# Side-chain replacements in an antibody Fv against an ankyrin repeat protein

The target is an ankyrin repeat protein from Vitrella brassicaformis, possibly just one domain of it: MADEYEVVEALFKAAEKGECASVTQMIKTHGVAILDKRNDSGNTPFLAALDEVGAMQVMYDAYGPSILKQTDKLGRTAMHEAALLGKLAAVNQLLEWDPKLIDARDITDTAKRRTLTHRPLRAA

The starting binder is an antibody Fv: VH: QVQLQESGPGLVKPSETLSLTCAVSGHSIDNRYHWGWIRQPPGRGLEWIGSIIATGISFTNPSLKSRATISVDTSKNQFSLKLNSVTAADTAVYYCARLIGNTNPIDYWGQGTLVTVSS VL: DIQLTQSPSFLSASVGDRVTIICRASQGIDDYLAWYQQKPGKAPKLLIYAADKLESGVPSRFSGSGSGTEFTLTISSLQPEDFATYYCQQGWTSLWTFGQGTKVEIK

In silico complex, binder last:
Amino acid sequence: MADEYEVVEALFKAAEKGECASVTQMIKTHGVAILDKRNDSGNTPFLAALDEVGAMQVMYDAYGPSILKQTDKLGRTAMHEAALLGKLAAVNQLLEWDPKLIDARDITDTAKRRTLTHRPLRAA
Amino acid sequence: QVQLQESGPGLVKPSETLSLTCAVSGHSIDNRYHWGWIRQPPGRGLEWIGSIIATGISFTNPSLKSRATISVDTSKNQFSLKLNSVTAADTAVYYCARLIGNTNPIDYWGQGTLVTVSS
Amino acid sequence: DIQLTQSPSFLSASVGDRVTIICRASQGIDDYLAWYQQKPGKAPKLLIYAADKLESGVPSRFSGSGSGTEFTLTISSLQPEDFATYYCQQGWTSLWTFGQGTKVEIK
């Protein structure tokens, strides 16, 4: 059997590359709790998948909306990171799931707030 | 318009398996929604049994996890519940349901089907 | 597991009364809380989603408030058709739970 390190590493690779069928199968095999695992950078699979909204959707569907509150080791959520890094598709998808994320202030990072407020909110 | 309809035997003997199917019309079973089973014993409150998404990932109330199996057949646009080893305590109205969107409410309920567990 | 506790479990009220029902969650669920109305022999009906959003077709006398761990359903002026049982439900995680219910009866 693959050890835990190999399984977790494969999950992060699949999430980062948008391999939705692989992510789905790993959740089925190992349970939704595998989405709480962290890579060496301190990211969860959801936080690592900001380039791949399809993979984000798979994980959101299985985990539920509480996945939106997962944070990296600096306390930044997926919305904070997506906005900071200019991941437009991820920002739009996150706002479709929870429009309140445009106004979220879970820390006092003004740069993140300015980035969010400069982006137009897409109509649903 | 989305409609959900439960079907299955209304009477099940103790120790046997309760088996129900929910037929979905007006919408294809897809990954954006959870498809759930909720029950209500006569005169009692609602109890979530479990749910499933189109890929087959399922979630079950921990109190029922050893006995309950939820499955989906996307080709038939149906999802199902099997509850093993039933007792009189499993007598209830069983509802199937769809949960939607970014707020996760139940927006469509079946009409409910009474299942009585009796010898 | 996220447990939801409603209070009161039972209340007796008159037409025209203002009715308030509280739902408390065992941990924070942001605003991922819904309210349902159920009449005898019928499936539950969605009233409120996202803690405070009124479902289409629901009368404006119903309102919801709260976030985090404490939520309130209010009926501003109770009508004869509002005598029913009310349930809260959380959708924060994939292990959904319901409150135990609040039965509203005619005084």

The site is mostly helical. Heavy-chain CDR-H2 lies against target T24, I27, K28, V32, D61 and A62. Light-chain CDR-L3 meets the stretch from target A62 to K69, while CDR-L1 reaches target P65, D98 and K100. Numbering is sequential along each chain and follows no antibody scheme.

All structures and binding effects here are computed predictions, not measurements. Each trial makes one replacement in the running best, initially the starting binder.

## Trial 1: light-chain Y to S at position 32

Light-chain Y32 rests against target P65 and hydrogen-bonds to target D98. Replacing it with S is predicted to reduce binding greatly relative to the running best.

The variant has no reliable modelled pose. Serine keeps a hydroxyl, but probably can neither cover the proline nor reach D98. Y32 stays.

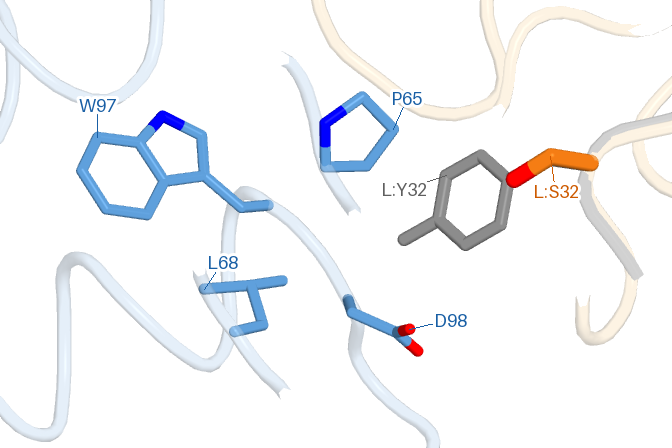
Light-chain Y to S at position 32, overlaid on the earlier pose near target P65 and D98, with the old side chain gray, the new one orange and target residues blue. Here and below, any dashes link polar atoms that lie close in one sampled model; the description keeps to bonds found in a majority of the models.

## Trial 2: light-chain Y to D at position 32

The same tyrosine, with its contacts to target P65 and D98, now becomes D. Predicted affinity stands far below that of the running best.

Again the pose is uncertain. Loss of the aromatic ring could explain both results, and aspartate may also be repelled by D98. Y32 stays.

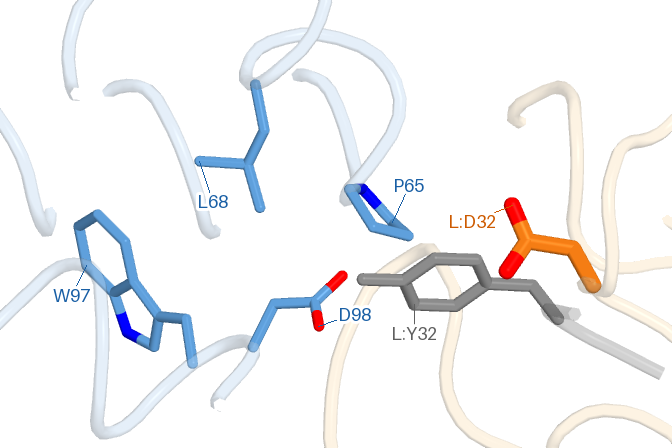
Light-chain Y to D at position 32, overlaid on the earlier pose near target P65 and D98.

## Trial 3: light-chain D to E at position 31

Light-chain D31 forms a salt bridge with target K100. With E here, the complex is predicted to hold together less tightly than with the running best.

No dependable pose emerges. The charge is unchanged, so the extra methylene may place the carboxylate less favorably. D31 is kept.

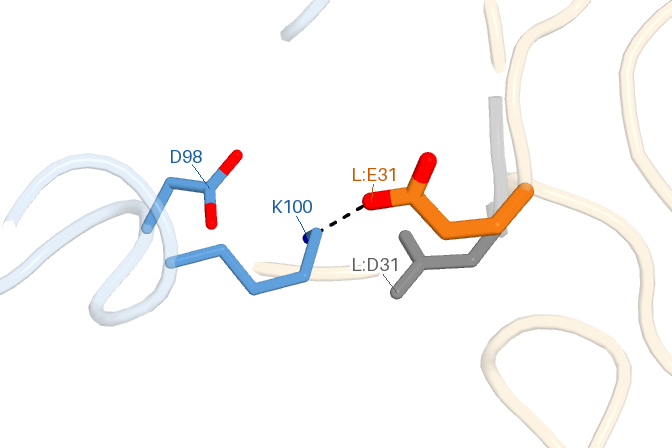
Light-chain D to E at position 31, with target D98 and K100.

## Trial 4: heavy-chain N to S at position 102

Heavy-chain N102, in CDR-H3, lies against target W97 and hydrogen-bonds to its backbone. If it becomes S, the binder is expected to bind about as strongly.

S102 instead uses its own backbone to hydrogen-bond with target Y60, so one contact may compensate for another. The running best is unchanged.

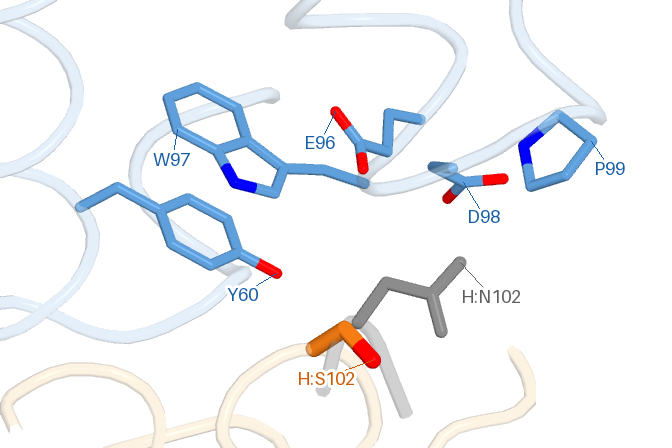
Heavy-chain N to S at position 102, with target Y60 and W97.

## Trial 5: light-chain S to Y at position 94

Light-chain S94 hydrogen-bonds to the backbone of target A62 and Y63. The variant with Y here is predicted to be the weaker binder.

Its placement is uncertain. A small hydroxyl-bearing side chain can tuck against a backbone, where a large ring probably lacks room. S94 is retained.

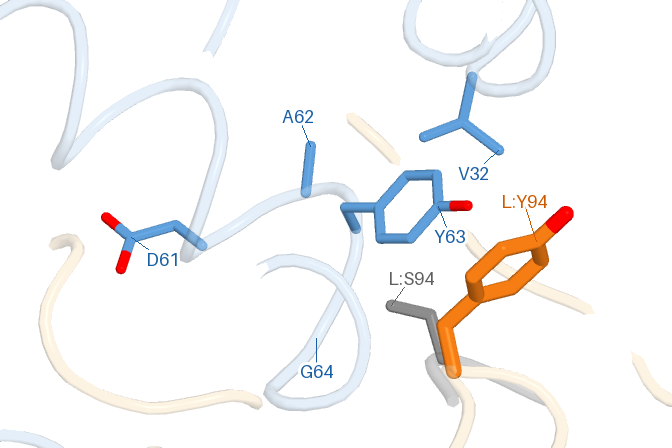
Light-chain S to Y at position 94, with target A62, Y63 and G64.

## Trial 6: light-chain W to L at position 92

Light-chain W92 spreads over target P65, S66 and K69, and shares a backbone-to-backbone hydrogen bond with S66. The predicted effect of L here is to reduce binding.

The variant cannot be placed with confidence. Leucine is hydrophobic too, but probably cannot match the broad, flat surface of the indole ring. W92 stays.

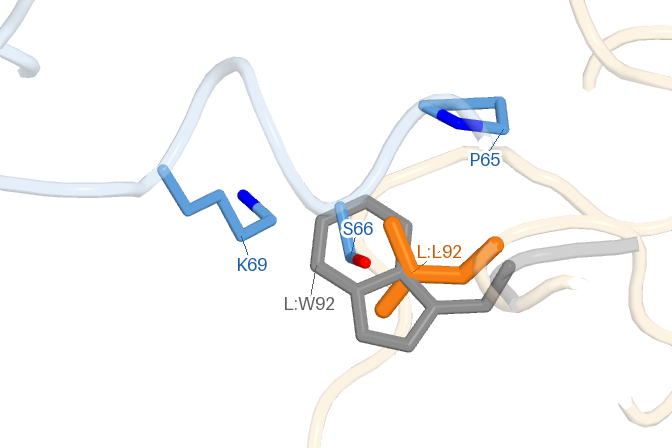
Light-chain W to L at position 92, with target P65, S66 and K69.

## Trial 7: heavy-chain H to F at position 34

Heavy-chain H34, in CDR-H1, hydrogen-bonds to the backbone of target D61. After replacement with F, predicted affinity is roughly level with that of the running best.

F34 cannot make that bond but leans against D61. Packing by a ring of similar size seems to make up the difference. H34 is retained.

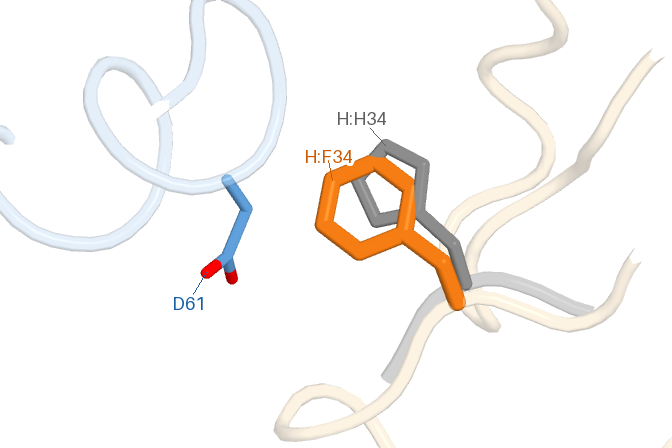
Heavy-chain H to F at position 34, with target D61.

## Trial 8: heavy-chain N to W at position 102

Heavy-chain N102, which packs and hydrogen-bonds at target W97, now becomes W. The modelled complex binds about as tightly as that of the running best.

W102 settles against target Y60. Since both a small and a very large side chain are tolerated, this part of the loop is probably adaptable. N102 stays.

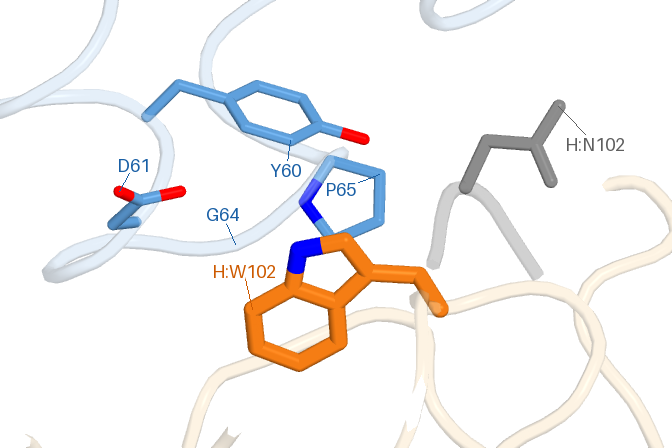
Heavy-chain N to W at position 102, with the old binder overlaid on the new pose near target Y60 and P65.

## Trial 9: heavy-chain I to L at position 53

Heavy-chain I53, in CDR-H2, sits against target D61. With L in its place, the binder is expected to bind much more strongly.

L53 touches both D61 and target A62. Leucine has the same atoms as isoleucine but branches one carbon farther from the backbone, which probably fits this surface more closely. This variant becomes the running best.

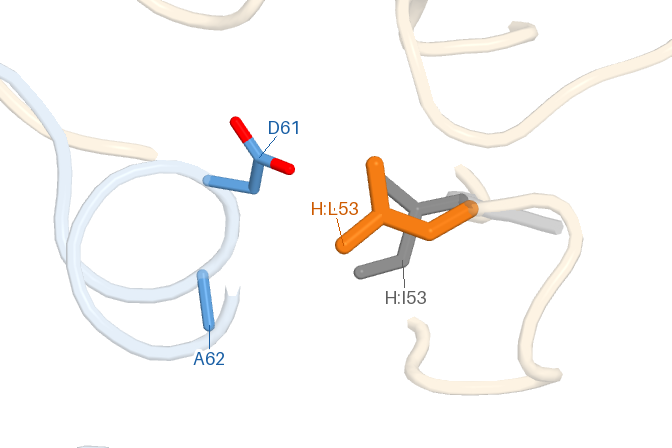
Heavy-chain I to L at position 53, with target D61 and A62.

## Trial 10: light-chain T to S at position 93

Light-chain T93 only grazes target Y63 and S66. Built on the running best, which now carries heavy-chain L53, the S variant is predicted to be the weaker binder.

S93 brushes only Y63. Such faint contacts explain little, though threonine's methyl group might help shape the loop between light-chain W92 and S94. T93 is kept.

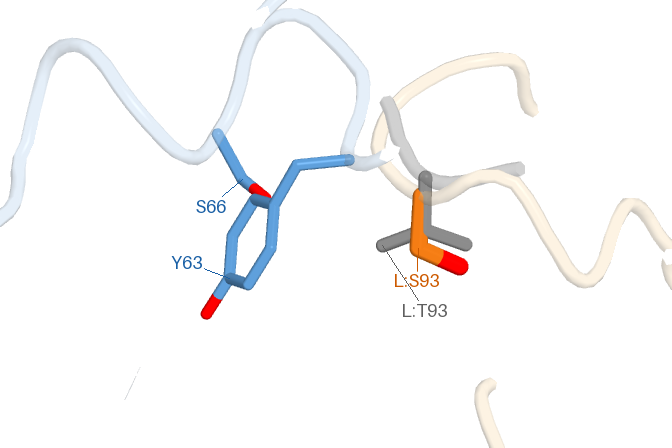
Light-chain T to S at position 93, with target Y63 and S66.

## Trial 11: light-chain Y to S at position 32

Light-chain Y32, still on target P65 and bonded to D98, is replaced with S in the updated running best. The predicted effect is a large reduction in binding.

S32 makes only a glancing contact with P65, and the bond to D98 is gone. This supports the idea that the position needs tyrosine's ring and reach, even with heavy-chain L53 present. Y32 stays.

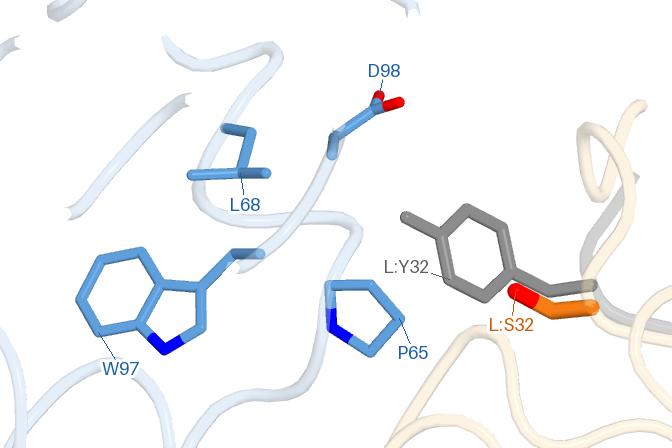
Light-chain Y to S at position 32, with target P65 and D98.

## Trial 12: light-chain S to M at position 94

In the running best, light-chain S94 hydrogen-bonds to the backbone of target A62. With M here, computed affinity stands below that of the running best.

M94 packs against target Y63 and G64 but gives up the hydrogen bond, and heavy-chain H34 loses its bond to target D61. As with tyrosine, extra bulk seems a poor substitute for serine's close polar fit. S94 remains.

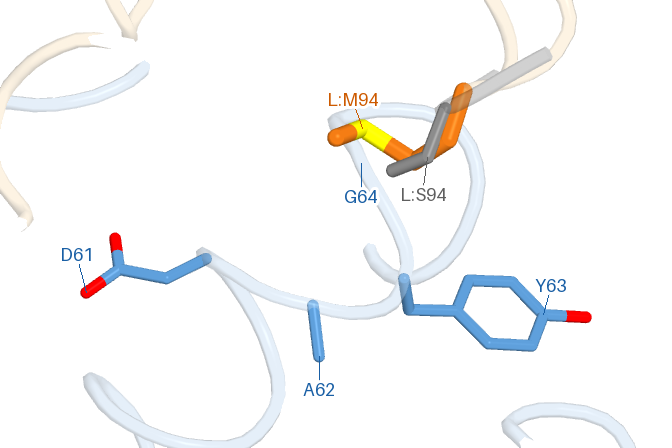
Light-chain S to M at position 94, with target D61, A62, Y63 and G64.

## Trial 13: heavy-chain I to N at position 100

Heavy-chain I100, in CDR-H3, has no consistent contact with the target. The complex with the N variant is predicted to bind more tightly than that of the running best.

N100 has no consistent contact either, so contacts do not explain the gain. An effect on loop shape is one possibility. This variant becomes the running best.

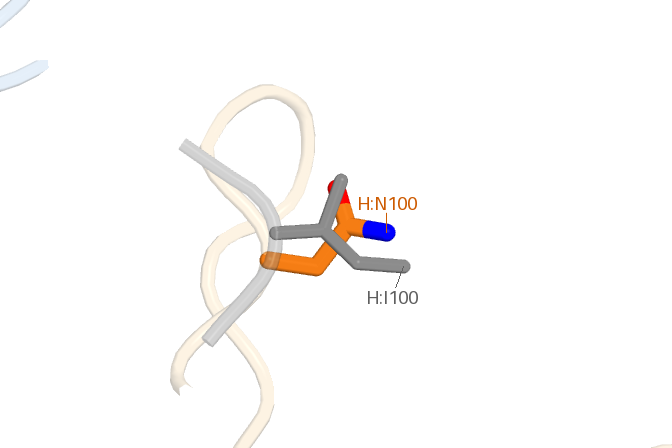
Heavy-chain I to N at position 100, with no target residue near enough to draw.

## Trial 14: heavy-chain F to N at position 59

Heavy-chain F59 covers target V32 and A62. If it becomes N, the binder is expected to bind about as strongly as the running best.

N59 just brushes V32. Losing this packing costs little, which suggests that a visible hydrophobic contact need not contribute much. F59 is retained.

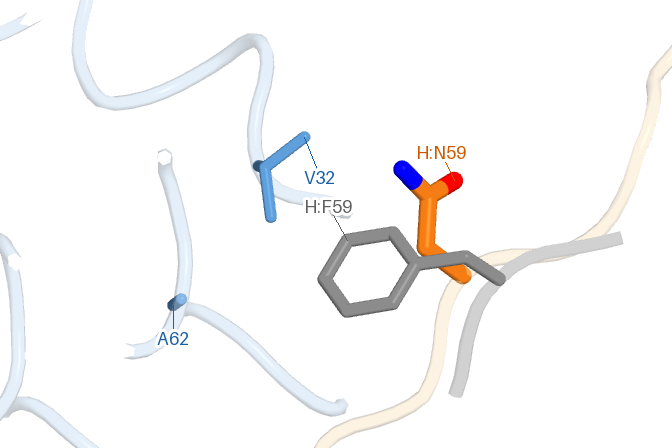
Heavy-chain F to N at position 59, with target V32 and A62.

## Trial 15: light-chain K to R at position 53

Light-chain K53, in CDR-L2, makes no lasting contact with the target. The R variant is predicted to be neither a stronger nor a weaker binder.

R53 also stays clear of the target and keeps the positive charge, so the interface probably sees little difference. K53 stays.

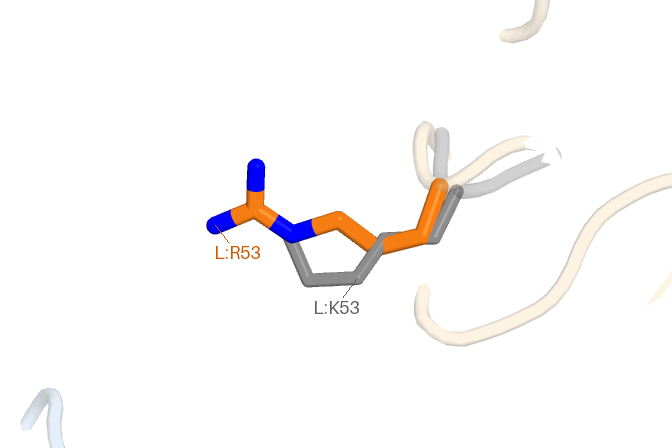
Light-chain K to R at position 53, with no target residue near enough to draw.

## Trial 16: heavy-chain N to G at position 104

In the running best, heavy-chain N104 lies against target P65. Replacing it with G does essentially nothing to predicted binding.

G104 has no persistent target contact. The lost packing may matter little because light-chain Y32 and W92 also cover P65. N104 is kept.

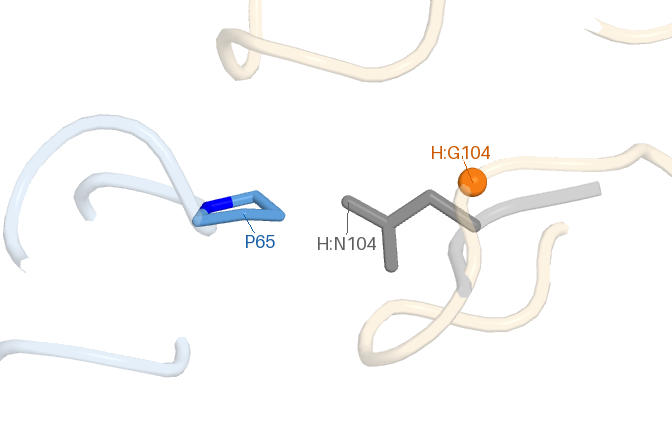
Heavy-chain N to G at position 104, with target P65.

## Trial 17: heavy-chain P to R at position 105

Heavy-chain P105, in CDR-H3, has no regular contact with the target. With R here, predicted affinity is about level with that of the running best.

R105 finds no steady partner on the target, and the loop apparently tolerates losing proline's rigidity. P105 stays.

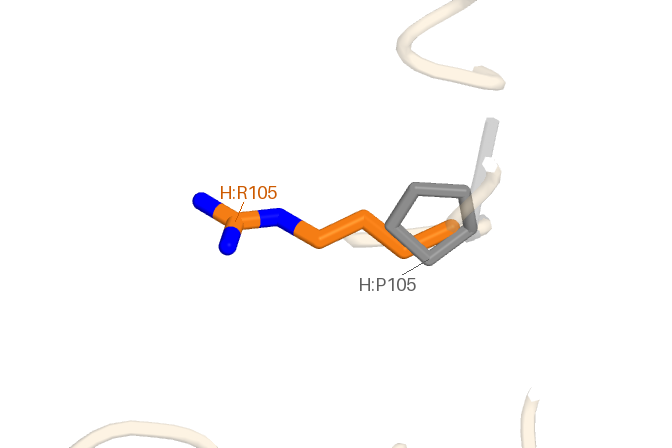
Heavy-chain P to R at position 105, with no target residue near enough to draw.

## The best design

The best design carries two heavy-chain replacements, I to L at position 53 and I to N at position 100. Its interface is modelled with confidence, and it is predicted to bind far better than the starting binder.

Its sequence is: VH: QVQLQESGPGLVKPSETLSLTCAVSGHSIDNRYHWGWIRQPPGRGLEWIGSILATGISFTNPSLKSRATISVDTSKNQFSLKLNSVTAADTAVYYCARLNGNTNPIDYWGQGTLVTVSS VL: DIQLTQSPSFLSASVGDRVTIICRASQGIDDYLAWYQQKPGKAPKLLIYAADKLESGVPSRFSGSGSGTEFTLTISSLQPEDFATYYCQQGWTSLWTFGQGTKVEIK

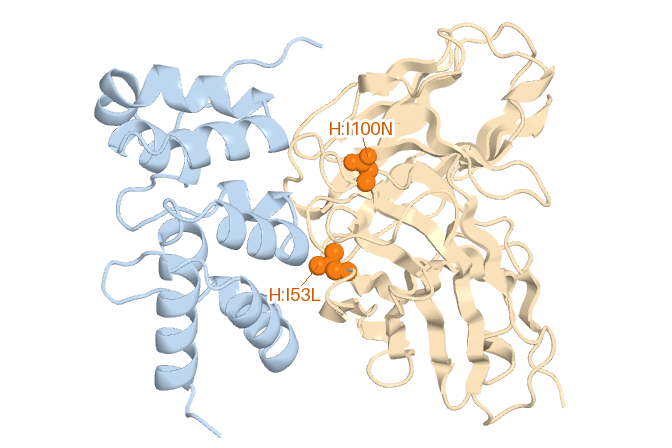
The whole final complex, with the target pale blue, the binder pale orange and the side chains at heavy-chain positions 53 and 100 as orange spheres.

## What this target wants from a binder

The predictions favor large aromatic side chains around target P65: light-chain Y32, which also reaches target D98, and light-chain W92, which extends over target S66 and K69. Beside them, they favor light-chain D31 for the salt bridge to target K100, T93 within CDR-L3, and a small polar S94 against the target backbone at A62 and Y63.

On the heavy chain, they favor L53 against target D61 and A62, and N100 for reasons the contacts leave open. Heavy-chain T55 and I57 meet the helix bearing target T24 and K28, but their importance is untested. Heavy-chain positions 34, 59, 102, 104 and 105 and light-chain position 53 tolerate the replacements tried, with no clear predicted gain.

The changes to avoid, by these predictions, are in the light chain: shrinking the aromatics at 32 or 92, adding bulk at 94, lengthening the acid at 31 and removing the methyl group at 93.